Engineer: The target is an EthD domain-containing protein from Xanthomonadales: MIRLNILYPNTPGTRFDIDYYLATHMPMAKRLFGDVLKEVTLEYGMAGVEPGSPPAYIMSCHMRFESIEAFMDAWSQIGEQLGGDIPNYTDAAPLIQFSRIVPFD

The starting nanobody, numbered sequentially, is: QVQLQESGGGLVQAGGSLRLSCAASGTIASLDTPGWYRQAPGKEREFVATIINDGEIYYADSVKGRFTISRDNAKNTVYLQMNSLKPEDTAVYYCAVHDLRHLKANYWGQGTQVTVSS

Predicted starting complex, target first:
């Protein structure tokens, strides 16, 4: 099990259209990935920990897949459509990584 | 823009080997995630192999132990060494480069035919 982490930095002046993201982009992502996408968690930035500071990220998206291979196979089919939609909701440069899910109690 | 040219396909008997090459040309800021895909007649295109982060290599289960992906950064070229070929490996093989850092569109070659006879 792995996660694709997509973090949208909160750089001053960044545009992020949350309504489009939730109503159009993410529903499209779920539809296009189908059963390959096992789980999605979205986190909307609330605040930084220093007094009055803004959150470091506007939005964080965490998508779970069985493997890197499963993600790459799906992305090869649908990535042009999903990636091409990004300018419709943000001009942020997302930070992206693959993560192994580490069990703990 | 990245332009990709595959070569090295052909007809081979089962048990044989082929080495595919994919030369990247044009203006390239970086080759993020190169990979190989294949499409057999009447089937969807499927993942074969990729290199992530200059050393993390992933293979489809159907080719593990038989195929090896590699790259030559000096020549801006990606290779697929295919050993112990089977008739079910018959397909058009495509080279691709993915810009995962920006989740941008993939770049695809035109494909090279591999035919494995029994």

Analyst: All structures and binding effects here are computed and would need experiments to confirm them.

Engineer: Good or bad for binding: the nanobody replacements Y59F, L100T, L103F and N106K?

Analyst: Very bad, the predictions say, and no reliable pose emerges. In the parent, CDR3's Leu100 rests on target Trp75 and Phe98, and Leu103 on target Ile6, Trp75, Ile86 and Ile96. Positions 59 and 106 only graze the target. Disturbing the leucines may be costly, but four changes came together.

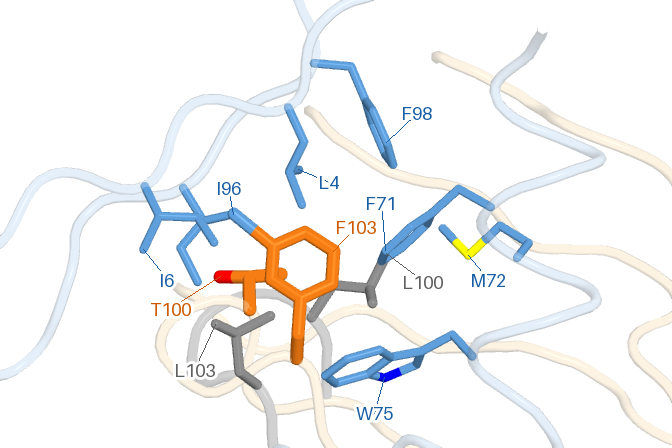
L103F and L100T near target Ile6, Trp75 and Phe98, with old side chains gray, new ones orange and target residues blue. Dashes in these pictures mark polar contacts in a single prediction; the text follows the consensus of the predictions, so the two can differ.

Engineer: Categorise T50W with Y58W in CDR2: affinity-enhancing, reducing or neutral.

Analyst: Strongly affinity-reducing in the model, with no dependable pose. Thr50 brushes target Met72, while Tyr58 lies against target Ile68 and Glu69. Two tryptophans may be too bulky here.

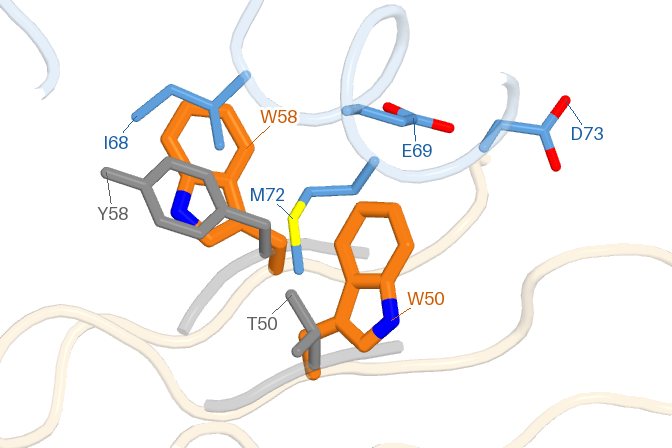
T50W and Y58W near target Ile68, Glu69 and Met72.

Engineer: True or false: H102T with K104R in CDR3 makes a weaker binder.

Analyst: False, it is predicted to be stronger, and becomes the parent. Lys104 had no stable contact, whereas arginine lies against target Ile86 and Pro87, perhaps through its longer reach and flat end. Position 102 stays marginal. Nearby, binder His98 and Asn106 engage target Trp75, though His98, Leu100 and Leu103 each lose a contact.

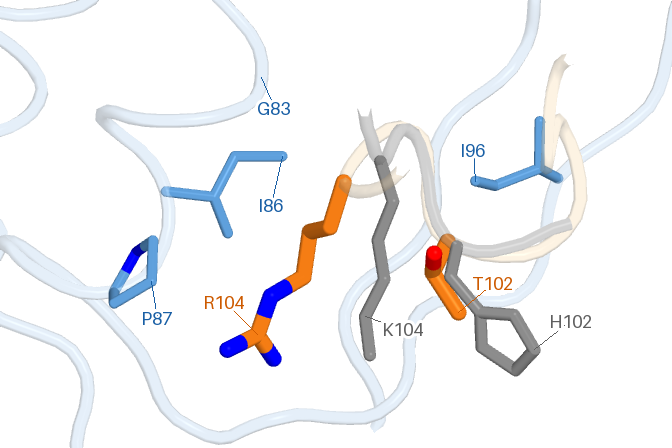
K104R and H102T near target Ile86, Pro87 and Ile96.

Engineer: Does R101L with R104K bind more strongly than this parent?

Analyst: No, predicted binding weakens. Position 101 skims target Pro94 and Ile96 either way, but Lys104 gives up the contacts with target Ile86 and Pro87. That supports arginine at 104 without isolating it.

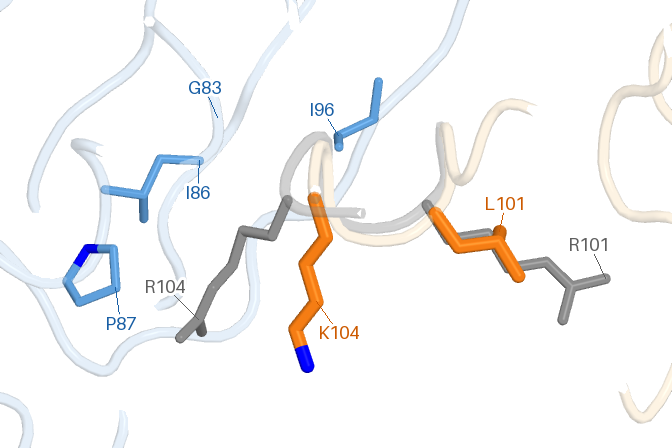
R104K and R101L near target Ile86, Pro87 and Ile96.

Engineer: Does T50Y with I52Y loosen the hold on the target?

Analyst: Yes, the predicted hold is greatly reduced, and the pose is uncertain. These CDR2 residues lightly touched target Met72, Ile68 and Phe98. Light contact may not mean room for rings.

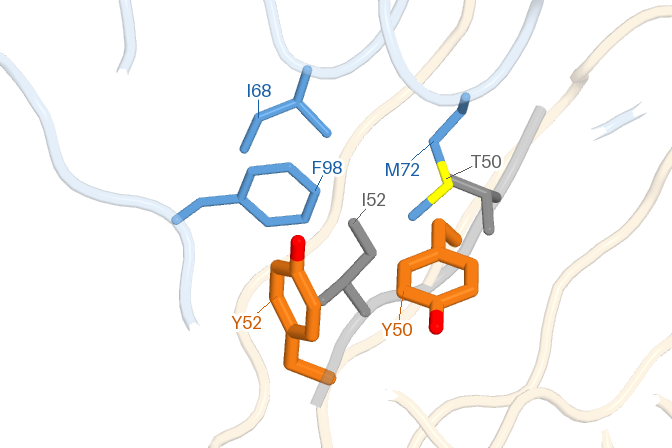
I52Y and T50Y near target Ile68, Met72 and Phe98.

Engineer: Good or bad: I52L with L103T?

Analyst: Very bad for predicted binding, with no trustworthy placement. Ile52 was peripheral, but Leu103 sat against target Ile6, Trp75 and Ile96. A short, polar threonine probably suits that greasy patch poorly.

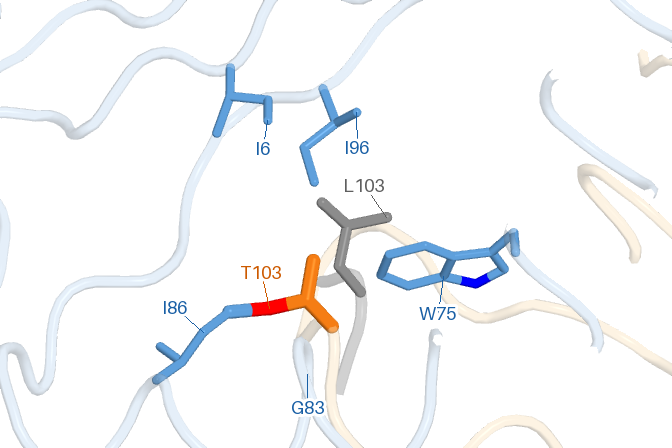
L103T near target Ile6, Trp75 and Ile96.

Engineer: How would you categorise L100A with T102Y?

Analyst: As sharply affinity-reducing in the prediction, which finds no convincing pose. Alanine trims the side chain that met target Phe98, while tyrosine adds bulk beside target Ile86 and Ile96. Either could be responsible.

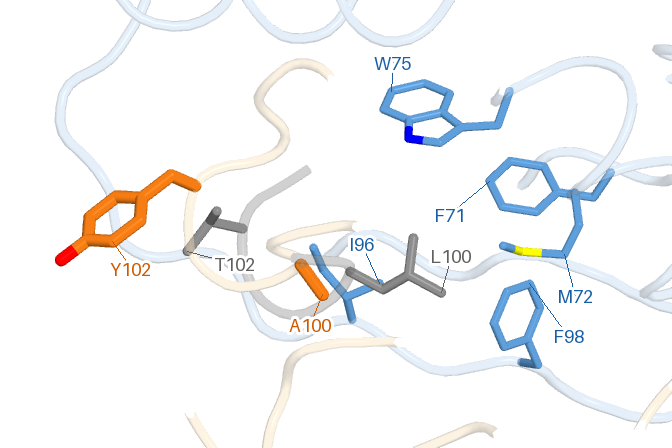
L100A and T102Y near target Ile96 and Phe98, with the variant laid onto the parent's pose.

Engineer: True or false: L100F with L103P weakens binding.

Analyst: True, it is predicted to be far weaker. Phe100 adds target Phe71, Met72, Trp75 and Ile96 to its neighbours. However, Pro103 abandons target Ile6, Trp75 and Ile96 for Ile86 and Pro87, and binder Arg104 loses target Ile86. Proline may distort the loop, outweighing any gain from the ring.

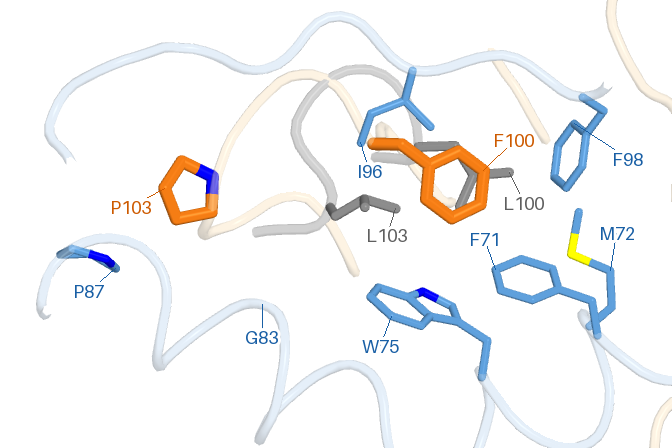
L100F and L103P near target Phe71, Trp75, Pro87 and Ile96.

Engineer: Does T50E with Y58S strengthen binding?

Analyst: No, modelled binding drops steeply and the pose is unresolved. Serine removes the ring that covered target Ile68 and Glu69, and glutamate puts a charge beside hydrophobic target Met72. Both are plausible costs.

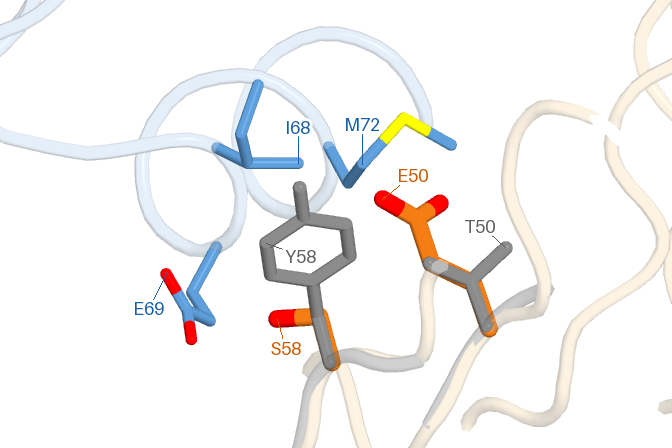
Y58S and T50E near target Ile68, Glu69 and Met72, with the variant laid onto the parent's pose.

Engineer: Do I52V, H98Y, L100D and R101K reduce the hold?

Analyst: Yes, severely in the prediction, leaving no credible pose. Positions 52 and 101 were marginal, while His98 met target Met72 and Trp75. My suspect is the charged aspartate replacing Leu100 against target Phe98, but it is not isolated.

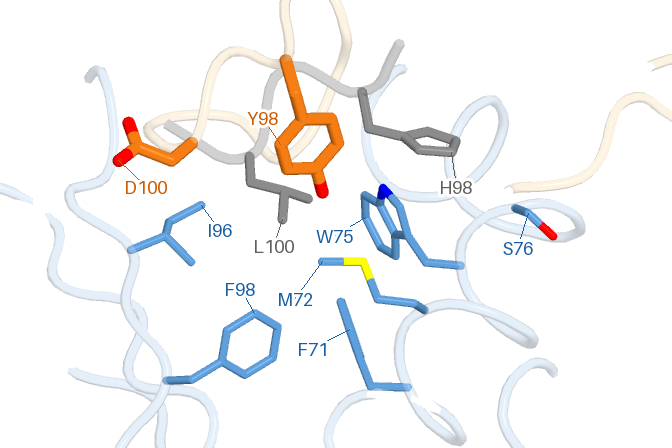
H98Y and L100D near target Met72, Trp75 and Phe98.

Engineer: Good or bad: Y58P with N106G?

Analyst: Very bad, as computed. Pro58 still meets target Ile68 and Glu69, but glycine loses Asn106's hydrogen bond to target Trp75. That loss, or backbone strain from proline, may outweigh the new contacts elsewhere in CDR2.

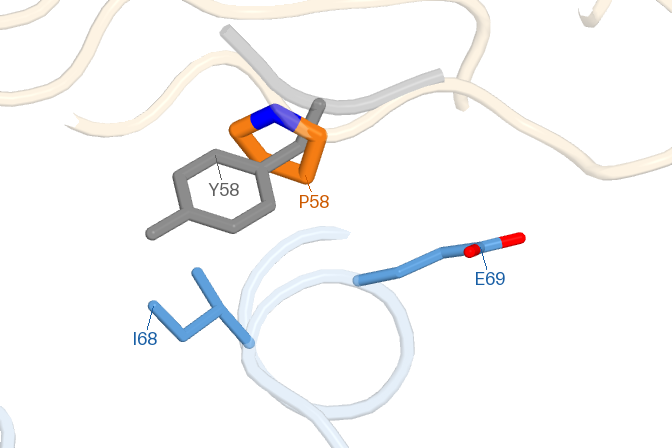
Y58P near target Ile68 and Glu69.

Engineer: Which category fits L103F with N106T?

Analyst: Affinity-reducing, by prediction. Phe103 keeps leucine's partners and adds target Leu4, Phe71 and Ile86. Thr106 loses the hydrogen bond to target Trp75 and merely grazes Glu80. The wider hydrophobic contact may not repay that bond, or the ring may fit awkwardly.

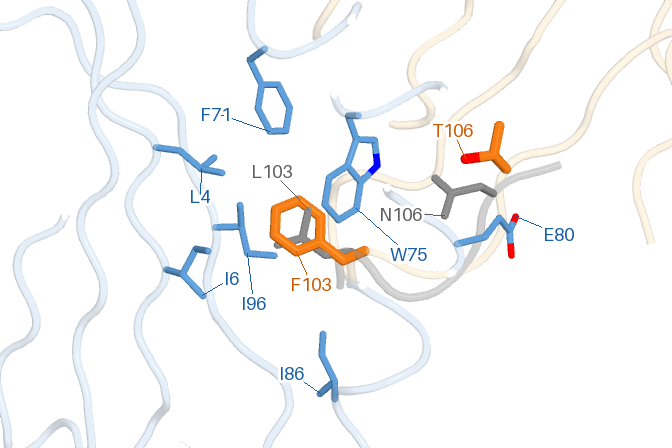
L103F and N106T near target Leu4, Phe71, Trp75 and Glu80.

Engineer: True or false: H98F with N106Q gives a weaker binder.

Analyst: False, predicted binding strengthens, and both are carried forward. Binder Phe98 keeps target Met72 and Trp75 and adds Ser76. Gln106 hydrogen-bonds to target Trp75's backbone and also lies along Gly79 and Glu80. Binder Thr50 settles against target Met72. A less polar ring and a longer amide both seem suited to this helical face.

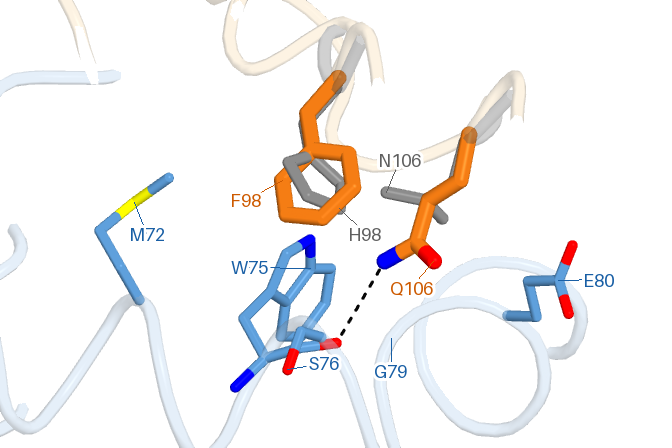
N106Q and H98F near target Met72, Trp75, Ser76 and Glu80.

Engineer: Do I52L, G55D, E56L and I57T in CDR2 bind more strongly than the parent?

Analyst: Yes, stronger binding is predicted, giving a new parent. Leu52 rests on target Phe98, which isoleucine only brushed, and CDR1's Thr33 gains target Met72. Positions 55 to 57 make no lasting contact before or after, so any contribution from them is probably indirect.

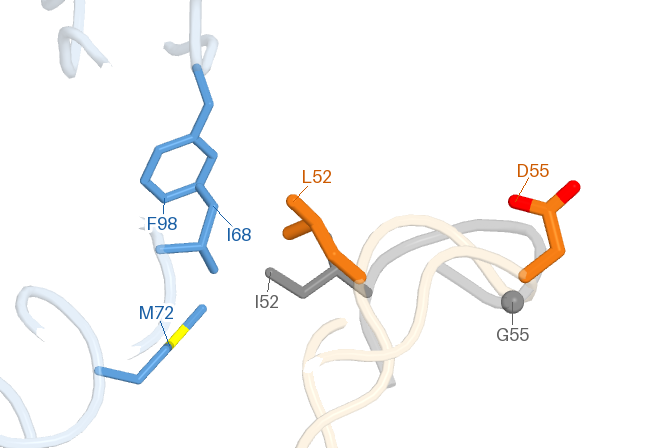
I52L and G55D, with target Ile68, Met72 and Phe98.

Engineer: Does D55G with F98H loosen the hold?

Analyst: Yes, the modelled hold is reduced. Position 55 stays off the target and histidine keeps phenylalanine's partners, though binder Thr50 loses target Met72. The contacts explain little, but the more polar ring may suit target Met72 and Trp75 less well.

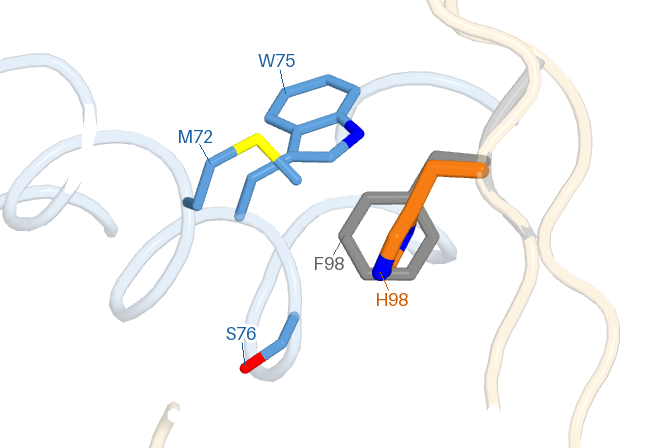
F98H near target Met72, Trp75 and Ser76.

Engineer: Good or bad: T50E, F98L, L100P and R104W?

Analyst: Very bad in the model, with no settled pose. All four replaced residues made contacts, with Leu100 now against target Phe71, Met72, Trp75 and Phe98. The charge at 50, lost ring at 98, proline at 100 or bulk at 104 could each disrupt the fit.

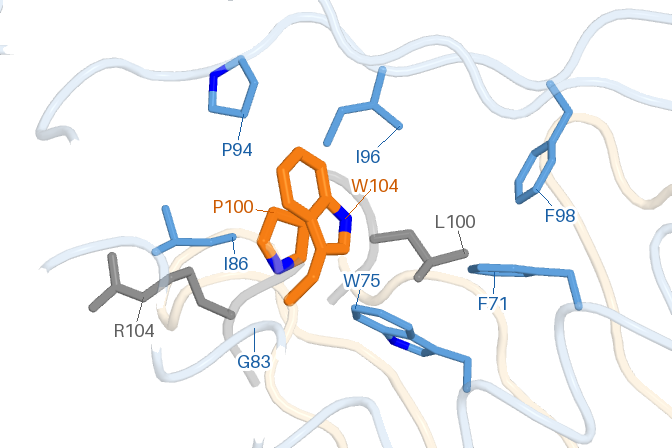
R104W and L100P near target Phe71, Trp75 and Ile86, with the variant laid onto the parent's pose.

Engineer: Categorise T50I, Y59K, R104L and Q106N.

Analyst: Heavily affinity-reducing, as predicted. Positions 50, 59 and 104 keep their partners, but the shorter Asn106 loses the backbone hydrogen bond and only skims target Trp75, Gly79 and Glu80. Binder Thr33 and Leu100 also lose target Met72. Asparagine bonded in earlier parents, so its length alone may not explain this.

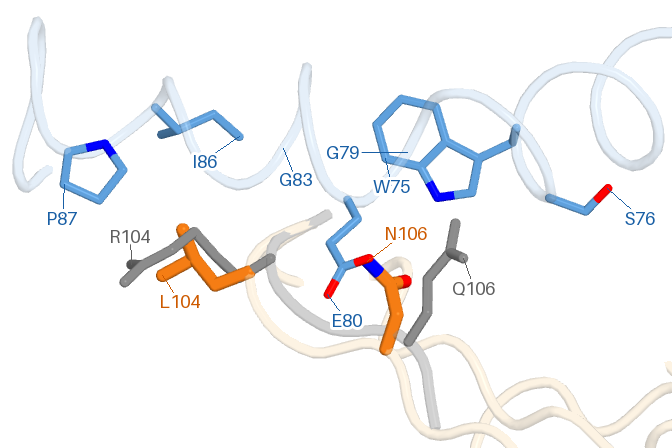
R104L and Q106N near target Trp75, Glu80, Ile86 and Pro87.

Engineer: Which design is best overall?

Analyst: The one carrying I52L, G55D, E56L, I57T, H98F, H102T, K104R and N106Q. It is predicted to bind far better than the start, with a confidently modelled interface: QVQLQESGGGLVQAGGSLRLSCAASGTIASLDTPGWYRQAPGKEREFVATILNDDLTYYADSVKGRFTISRDNAKNTVYLQMNSLKPEDTAVYYCAVFDLRTLRAQYWGQGTQVTVSS

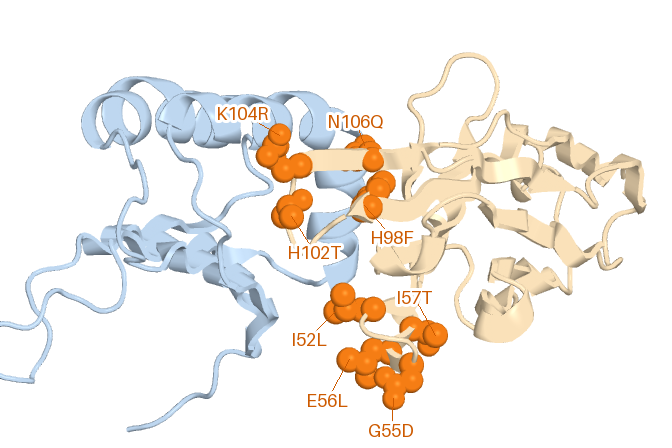
The final complex, with the target pale blue, the binder pale orange and side chains that differ from the start as orange spheres.

Engineer: What does this target want from a binder?

Analyst: The predictions favor hydrophobic cover for target Met72, Trp75 and the neighbouring strand residues Ile6, Ile96 and Phe98, supplied by binder Phe98 and leucines at 52, 100 and 103. At the edge, they favor Arg104 against target Ile86 and Pro87, and Gln106 bonded to target Trp75's backbone. Small Thr50 sits by target Met72, and Tyr58 covers target Ile68 and Glu69.

The unchanged framework also contributes. Binder Phe47 and Arg45 make backbone hydrogen bonds with target Asp73 and Gln77, Tyr37 and Trp108 meet target Ser76, and Lys64 forms a salt bridge with target Glu69.

The predictions disfavor bulk or charge at binder position 50, small, polar or proline residues at 100 and 103, and losing the ring at 58 or the hydrogen bond at 106. Extra contacts alone do not ensure a predicted gain, and since every trial combined replacements, each single-position preference remains an inference.